The target was the ribonuclease VapC from Pseudomonadota.

Target sequence: MTLVVDASVACKWFIAEANTADAEALLVGGSLLLAPDLIVPEVCNVACLKLRRGEIASDQAAAMVDGLPDLFDELVPSVQLAGRAFAIASTLAHPAYDCFYLALAELRGMRLVTADRRLLGRLARTPWARLLVDLGNGAIGTS

Starting nanobody binder (numbered sequentially along the chain): EVQLVESGGGVVQPGGSLRLSCVASRIIFSLPVMAWYRQTPGNQRDWLATIFFEDRTRYADSVKGRFTVSRDNAKNTVYLQMNSLRPEDTALYYCRDRSHNYWGQGTLVTVSS

A model of the two together, with the target as the first chain:
């Protein structure tokens, strides 16, 4: 199985929080994991903010920045996704960054695994809802 | 390029113990996700155990309670402690860095009565 993973899930690999066990299962289960390459600066920003707030140690922050790209089977250049991401964002009136993940999932015929409650709620009544898997409440690894 | 070298295999009687080591040939900041696999001739490699950041661990049901994965980041080494060995544990054992999809040459474990 091949899945698109967003920053809300990927951060759980480095920071123990709700559903970390479910996120870790993605790394074991033999699934191929993809993301838009913009996940790198996105996770870097999360690490910076959490470090400044004292929520993580400097070695955790370093691991997030240095280790993240290596956990994906493919990081897809955002330039390849931008046209479709913009079209989705315009249709939804939604910030474009999330729509890169949707564009990748759509173009590759994959589902997007997310723990982002706002995204799940925003998309629940749209055609894109069927592309989403809720990390904490989804049947990951079932077809 | 990271190269992984497994060692510590050998011949042991049923009920015995062995400790396997996996040494990475260079440090790439950290080894965030490392796993152990085993293989018998003509079969696919079977997943056994994975160690994650902050030393969180997961195990296949077949080895849970008998095998323990650990690591020493200062030595760039991951370990597999195997206890209560059985003849069906006879296999070639590999470590794997999830991130780089590299396999070592493996280390042979033989459990014979």
């Amino acid at each position: 199985m091949t899945l698109v993973v967003d920053a809300s899930v990927a951060c759980k690999w480095f920071i123990a929080e709700a559903n970390t066990a479910d996120a870790e299962a993605l790394l074991v289960g033999g699934s191929l994991l993809l993301a838009p390459d913009l996940i790198v600066p996105e996770v870097c920003n999360v690490a910076c903010l959490k470090l400044r707030r004292g929520e993580i140690a400097s070695d955790q922050a370093a691991a997030m920045v240095d280790g993240l790209p290596d956990l994906f089977d493919e990081l897809v250049p955002s330039v390849q996704l931008a046209g479709r991401a913009f079209a989705i964002a315009s249709t939804l009136a939604h910030p474009a960054y999330d729509c890169f993940y949707l564009a990748l999932a759509e173009l590759r015929g994959m589902r997007l695994v997310t723990a982002d409650r706002r995204l799940l709620g925003r998309l629940a009544r749209t055609p894109w809802a069927r592309l989403l898997v809720d990390l904490g409440n989804g049947a990951i690894g079932t077809s | 390029e990271v190269q992984l070298v497994e060692s510590g295999g050998g011949v042991v009687q049923p009920g015995g113990s062995l400790r396997l080591s996996c040494v990475a040939s260079r440090i790439i900041f950290s080894l965030p996700v490392m796993a152990w696999y085993r293989q018998t001739p003509g079969n696919q490699r079977d997943w056994l155990a994975t160690i994650f950041f902050e030393d969180r661990t997961r195990y296949a049901d077949s080895v849970k309670g008998r095998f323990t994965v650990s690591r020493d980041n200062a030595k760039n080494t991951v370990y597999l402690q195997m206890n209560s060995l059985r003849p069906e544990d006879t296999a070639l054992y590999y470590c794997r860095d999830r991130s780089h999809n590299y396999w070592g040459q493996g280390t042979l474990v033989t459990v014979s009565s």

All structures and changes in binding came from computational predictions of the interface, not from measurement.

The first mutant carried F53P in CDR2 of the binder, where Phe53 had packed against target Phe14, Gln60 and Ala63. Predicted affinity was essentially unchanged, and the starting design remained the reference. Pro53 retained only the Phe14 contact, suggesting that the aromatic ring's longer reach added little here.

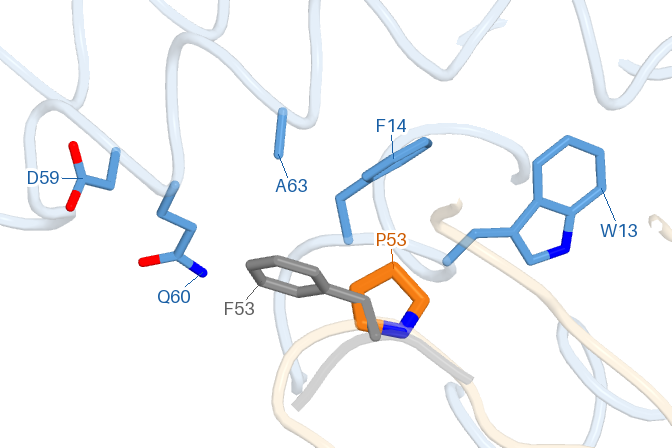
F53P beside target Trp13, Phe14, Gln60 and Ala63, with the old side chain in gray, the new one in orange and target residues in blue. The close-ups each come from a single predicted structure, whose polar contacts are dashed; the text goes by what most predictions agree on, which may be fewer bonds.

P32Y in CDR1 was combined with E54M and R56D in CDR2. Pro32 had grazed target Leu71, Glu54 had hydrogen-bonded to target Gln60, and Arg56 had lain against target Thr20 and formed a salt bridge with Glu24. Predicted affinity increased, and this mutant became the reference. Met54 packed against target Phe14, Ile15 and Ala16, Tyr32 made no stable contact, and Asp56 sat beside the like-charged Glu24. The new hydrophobic packing may have outweighed the lost salt bridge, although no replacement was isolated.

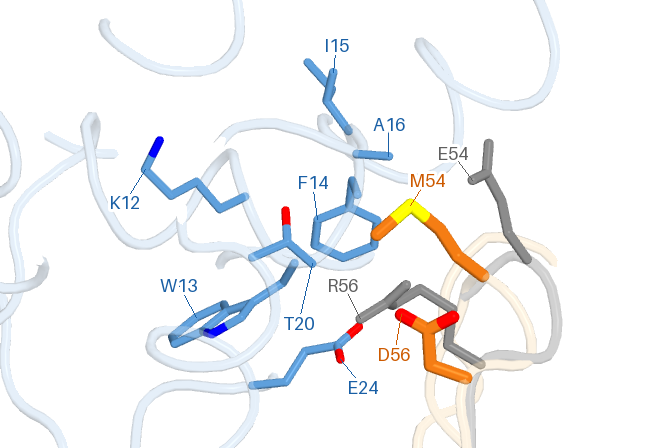
E54M and R56D with target Phe14, Ile15, Ala16, Thr20 and Glu24.

V33I and F52Y altered two neighbors of target Leu27: binder Val33, which also touched target Leu71, and binder Phe52, which also touched target Glu24 and Val28. The mutant was predicted to bind far worse and was dropped. It could not be placed reliably on the target. An extra methylene or a hydroxyl might have crowded this largely nonpolar patch.

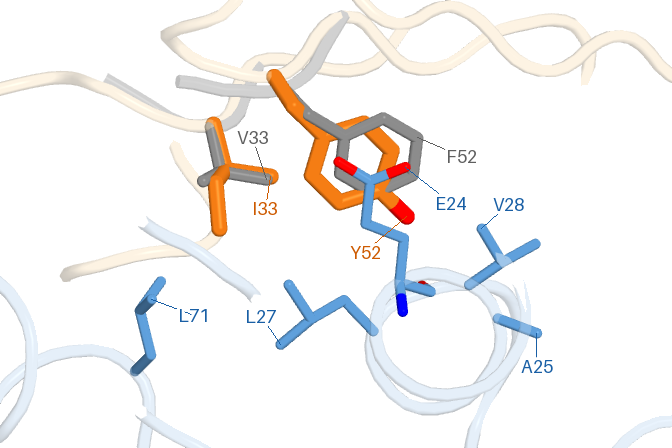
V33I and F52Y overlaid on the reference pose, near target Glu24, Leu27, Val28 and Leu71.

In the mutant with S30F, M54I and R58S, the replaced Ser30 had lacked a stable contact, while Met54 had covered target Phe14 to Ala16. Arg58 had hydrogen-bonded to the backbone of target Ala21 and rested on Ala25. Predicted affinity decreased, so the reference stood. Ile54 missed target Ile15, Ser58 only brushed target Val28, Phe30 found no steady partner, and binder Arg98 lost contact with target Leu71. The shorter side chains at 54 and 58 plausibly reached less of the surface.

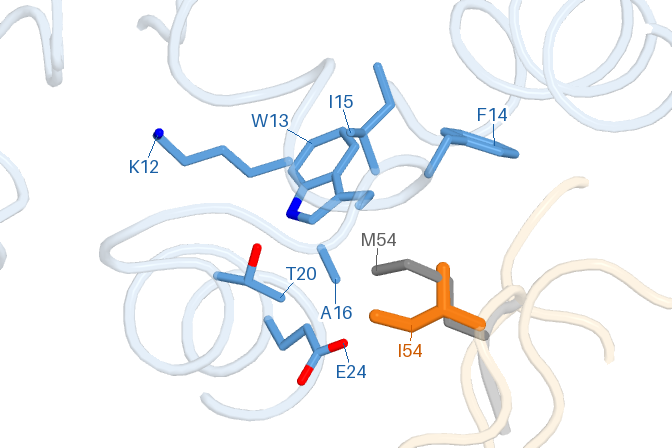
M54I with target residues Lys12 to Ala16, Thr20 and Glu24.

F53G, M54Y and D56R together changed the two binder residues resting on target Phe14 and the aspartate beside target Glu24. A large fall in predicted affinity followed, and the reference was kept. The model gave no dependable binding mode. Restoring arginine opposite Glu24 was not enough, perhaps because glycine loosened the loop or tyrosine fitted poorly in place of methionine.

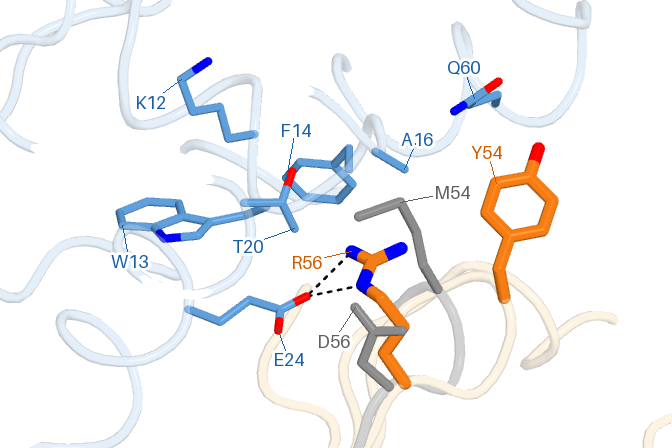
M54Y and D56R near target Phe14, Ala16, Glu24 and Gln60.

F52L was paired with M54Q. Phe52 had packed against target Glu24, Leu27 and Val28, and Met54 against target Phe14, Ile15 and Ala16. This combination was predicted to bind much worse and was discarded. Leu52 no longer reached Val28, and Gln54 exchanged the nonpolar packing for a hydrogen bond to the Phe14 backbone. Either loss could have contributed.

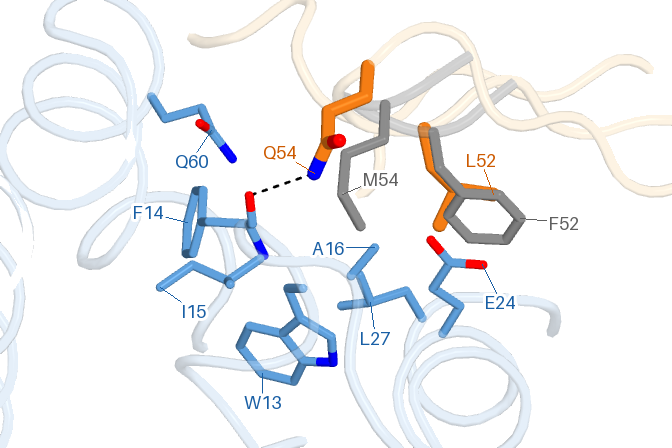
F52L and M54Q with target Phe14, Ile15, Ala16, Glu24 and Leu27.

I28L and L31I changed CDR1 residues that had no persistent target contact, while D56I removed the binder's negative charge next to target Glu24. Predicted affinity decreased sharply, leaving the reference in place. No reliable complex was obtained. The earlier contacts did not explain this result, since relieving a like-charge pairing would ordinarily be expected to help.

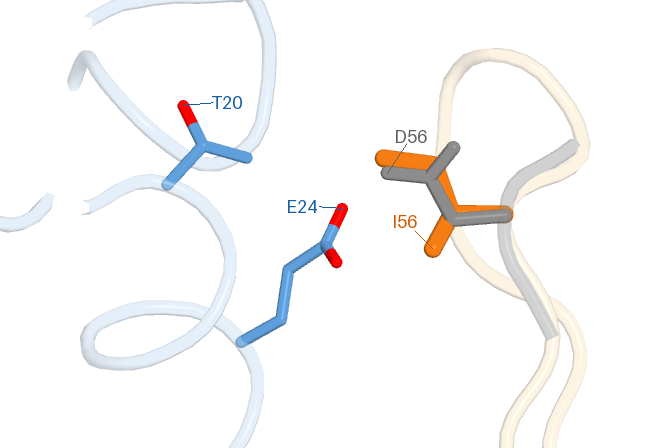
D56I overlaid on the reference pose, near target Thr20 and Glu24.

Another mutant joined F52Y to S99D in CDR3. Phe52 had lain on target Glu24, Leu27 and Val28, and Ser99 had touched target Asp70 and hydrogen-bonded to its backbone. The pair was predicted to bind far worse and was not retained. Its position on the target was uncertain. Asp99 might have been repelled by Asp70, but Tyr52, now present in two unfavorable mutants, was also suspect.

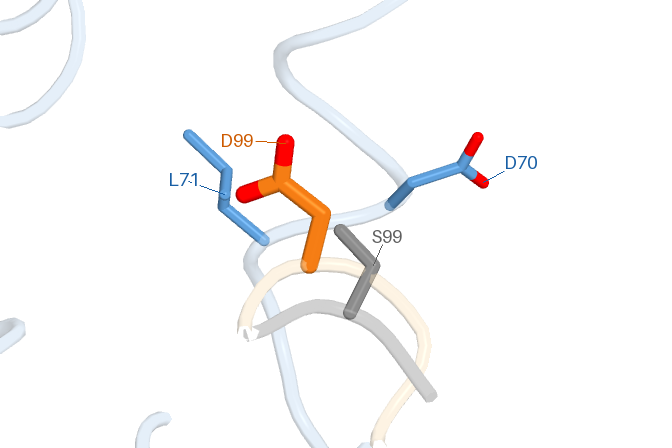
S99D overlaid on the reference pose, beside target Asp70 and Leu71.

F29S was tested with F52L. Phe29 in CDR1 had made no lasting contact, whereas Phe52 had covered target Glu24, Leu27 and Val28. The mutant was predicted to bind better and became the reference. Ser29 lightly touched target Asp66, and Leu52 kept Glu24 and Leu27. Binder Arg58 gained a salt bridge with Glu24 while leaving target Ala25, and binder Arg98 left target Leu71. The smaller side chains may have let the loops settle differently, though their contributions could not be separated.

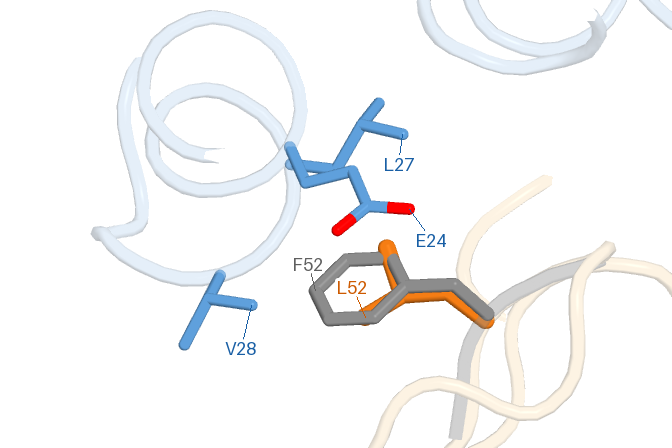
F52L with target Glu24, Leu27 and Val28.

S30A, V33S and S99N were then introduced together. Ser30 had no steady partner, Val33 had packed against target Leu71, and Ser99 against target Asp70. Predicted affinity dropped steeply, and all three were discarded. The model could not settle on a trustworthy pose. A small polar residue opposite Leu71 was one plausible cause, although the other replacements were not excluded.

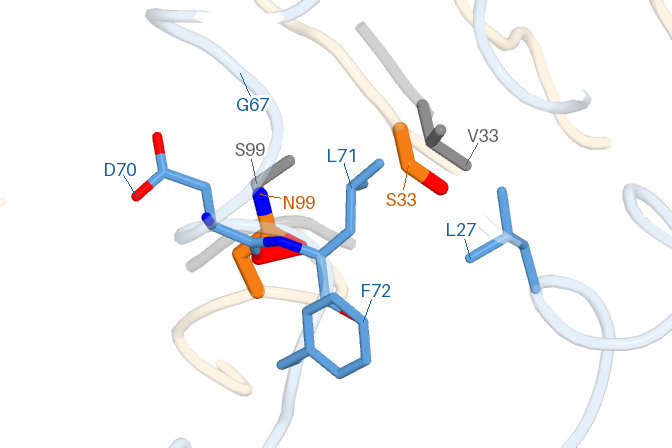
V33S and S99N near target Leu27, Asp70, Leu71 and Phe72.

M54Q was next made alone, replacing the methionine that lay across target Phe14, Ile15 and Ala16. It was predicted to bind far worse, and Met54 was kept. The binder shifted, and Gln54 instead touched target Asp59. Because glutamine is similar in length to methionine, this suggested that nonpolar character helped anchor the loop. It also made M54Q the likely liability in its earlier pairing with F52L.

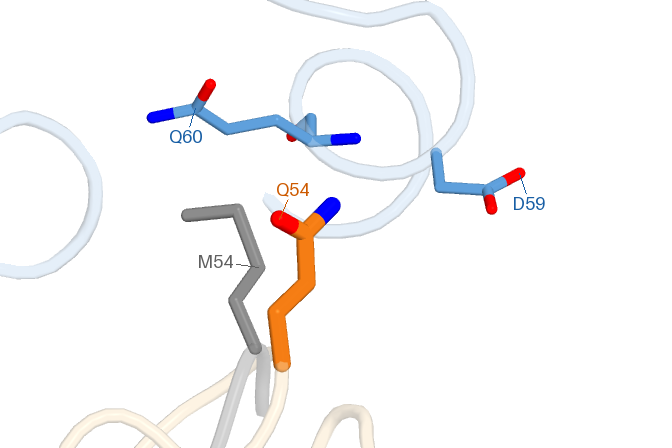
M54Q near target Asp59 and Gln60, with the reference binder overlaid on the mutant's pose.

Y32L, F53P and S99F formed the following mutant. In the current reference, Tyr32 packed against target Phe14, Ala63 and Gly67, Phe53 against target Phe14, Gln60 and Ala63, and Ser99 against target Asp70. Predicted affinity decreased, and the reference was unchanged. Leu32 touched target Phe14, Gly67 and Leu71, Pro53 touched target Phe14 and Leu27, and Phe99 spread across target Asp70 to Asp73. Binder Leu52 and Arg98 gained target Val28 and Leu33, respectively. However, binder Val33 lost Leu71 and Met54 lost target Ile15 and Ala16, so the added contacts may have come at the expense of more useful ones.

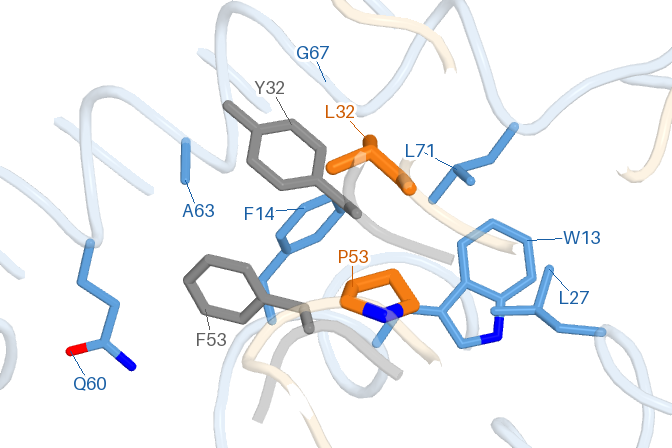
Y32L and F53P with target Trp13, Phe14, Leu27, Ala63, Gly67 and Leu71.

S29F, Y32L and M54E replaced a serine that grazed target Asp66 and two residues that packed on target Phe14. The mutant was predicted to bind much worse and was set aside. It yielded no credible docking arrangement. A charge at 54 probably suited the nonpolar patch poorly, consistent with the glutamine result, but the CDR1 replacements could also have mattered.

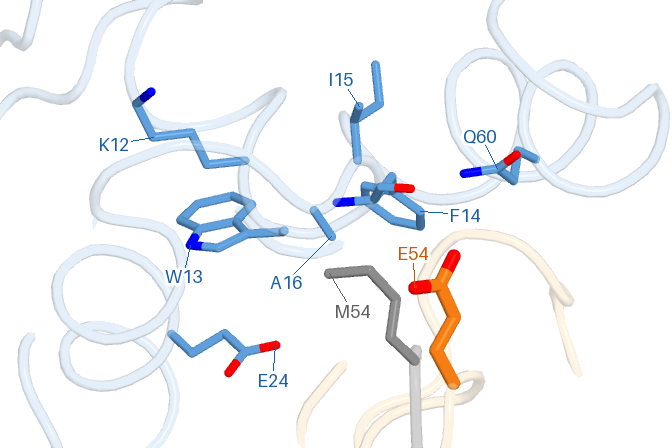
M54E overlaid on the reference pose, near target Phe14, Ile15 and Ala16.

R58K replaced an arginine that hydrogen-bonded to the backbone of target Ala21, formed a salt bridge with Glu24 and touched Val28. Predicted affinity held about level, and Arg58 was retained. Lys58 kept only the Val28 contact. The polar interactions thus appeared to contribute little, as long as a long, basic side chain remained.

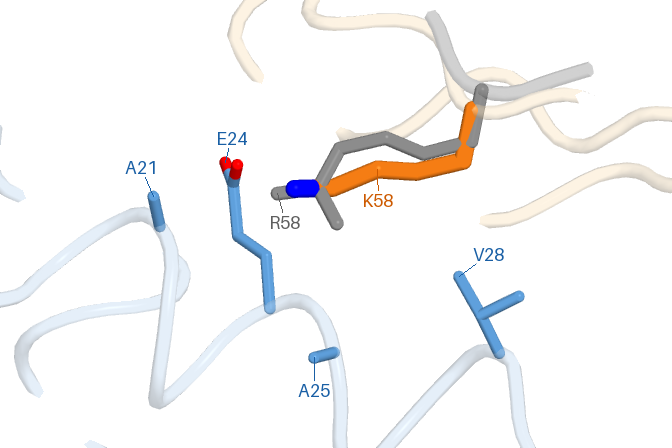
R58K with target Ala21, Glu24, Ala25 and Val28.

F53P was tested alone on the current reference, again removing the ring that touched target Phe14, Gln60 and Ala63. Predicted affinity increased, and the replacement was kept. Pro53 packed against target Trp13 and Phe14, while binder Leu52 regained target Val28 and binder Arg98 gained target Leu27. The compact proline may have allowed closer seating. Its neutral effect in the starting design suggested that the benefit depended on the intervening replacements.

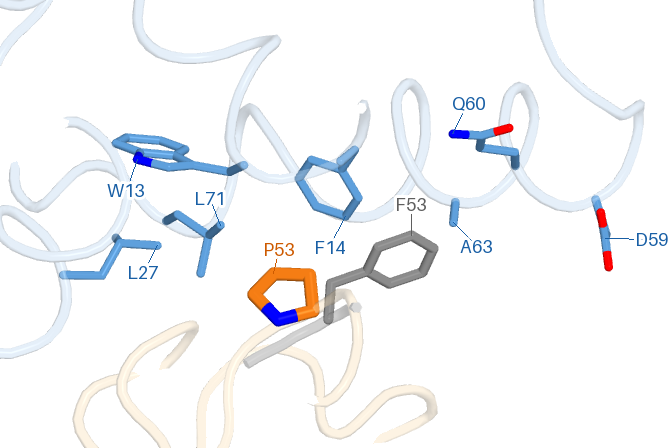
F53P with target Trp13, Phe14, Leu27, Gln60 and Ala63.

This mutant was the best design overall. It carried F29S, P32Y, F52L, F53P, E54M and R56D, and was predicted, with a confidently modelled interface, to bind far better than the starting nanobody.

Final sequence: EVQLVESGGGVVQPGGSLRLSCVASRIISSLYVMAWYRQTPGNQRDWLATILPMDDTRYADSVKGRFTVSRDNAKNTVYLQMNSLRPEDTALYYCRDRSHNYWGQGTLVTVSS

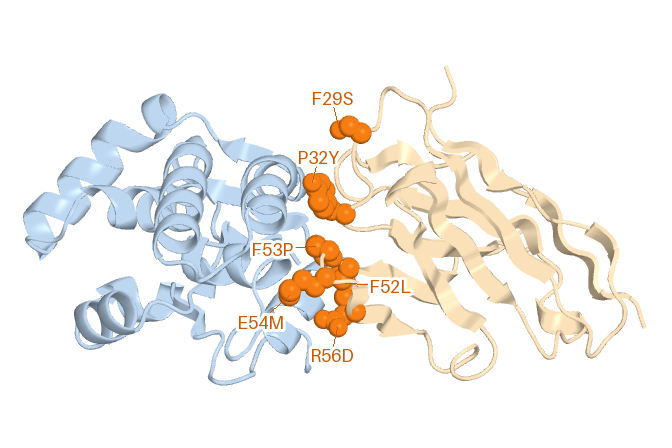
The final complex, with the target in pale blue, the binder in pale orange and side chains differing from the start as orange spheres.

Overall, the predictions favored nonpolar coverage of target Trp13 to Ala16 and of target Leu27, Val28 and Leu71. The clearest preferences were for flexible, hydrophobic methionine at binder position 54 and, once its neighbors had changed, compact proline at 53. Binder Tyr32 added aromatic packing on target Phe14, Ala63 and Gly67. Binder Leu52, Val33 and framework Trp47 and Thr50 covered the second patch. At the edges, arginine or lysine served at binder position 58, binder Arg98 paired with target Asp73, and small Ser99 rested on target Asp70. Binder Asp56 was tolerated despite the nearby target Glu24.

The predictions argued most directly against a polar residue at binder position 54. Tyrosine at 52, leucine at 32, departures from valine at 33 and larger residues at 99 were also disfavored, but these were tested only in combination and remained weaker warnings.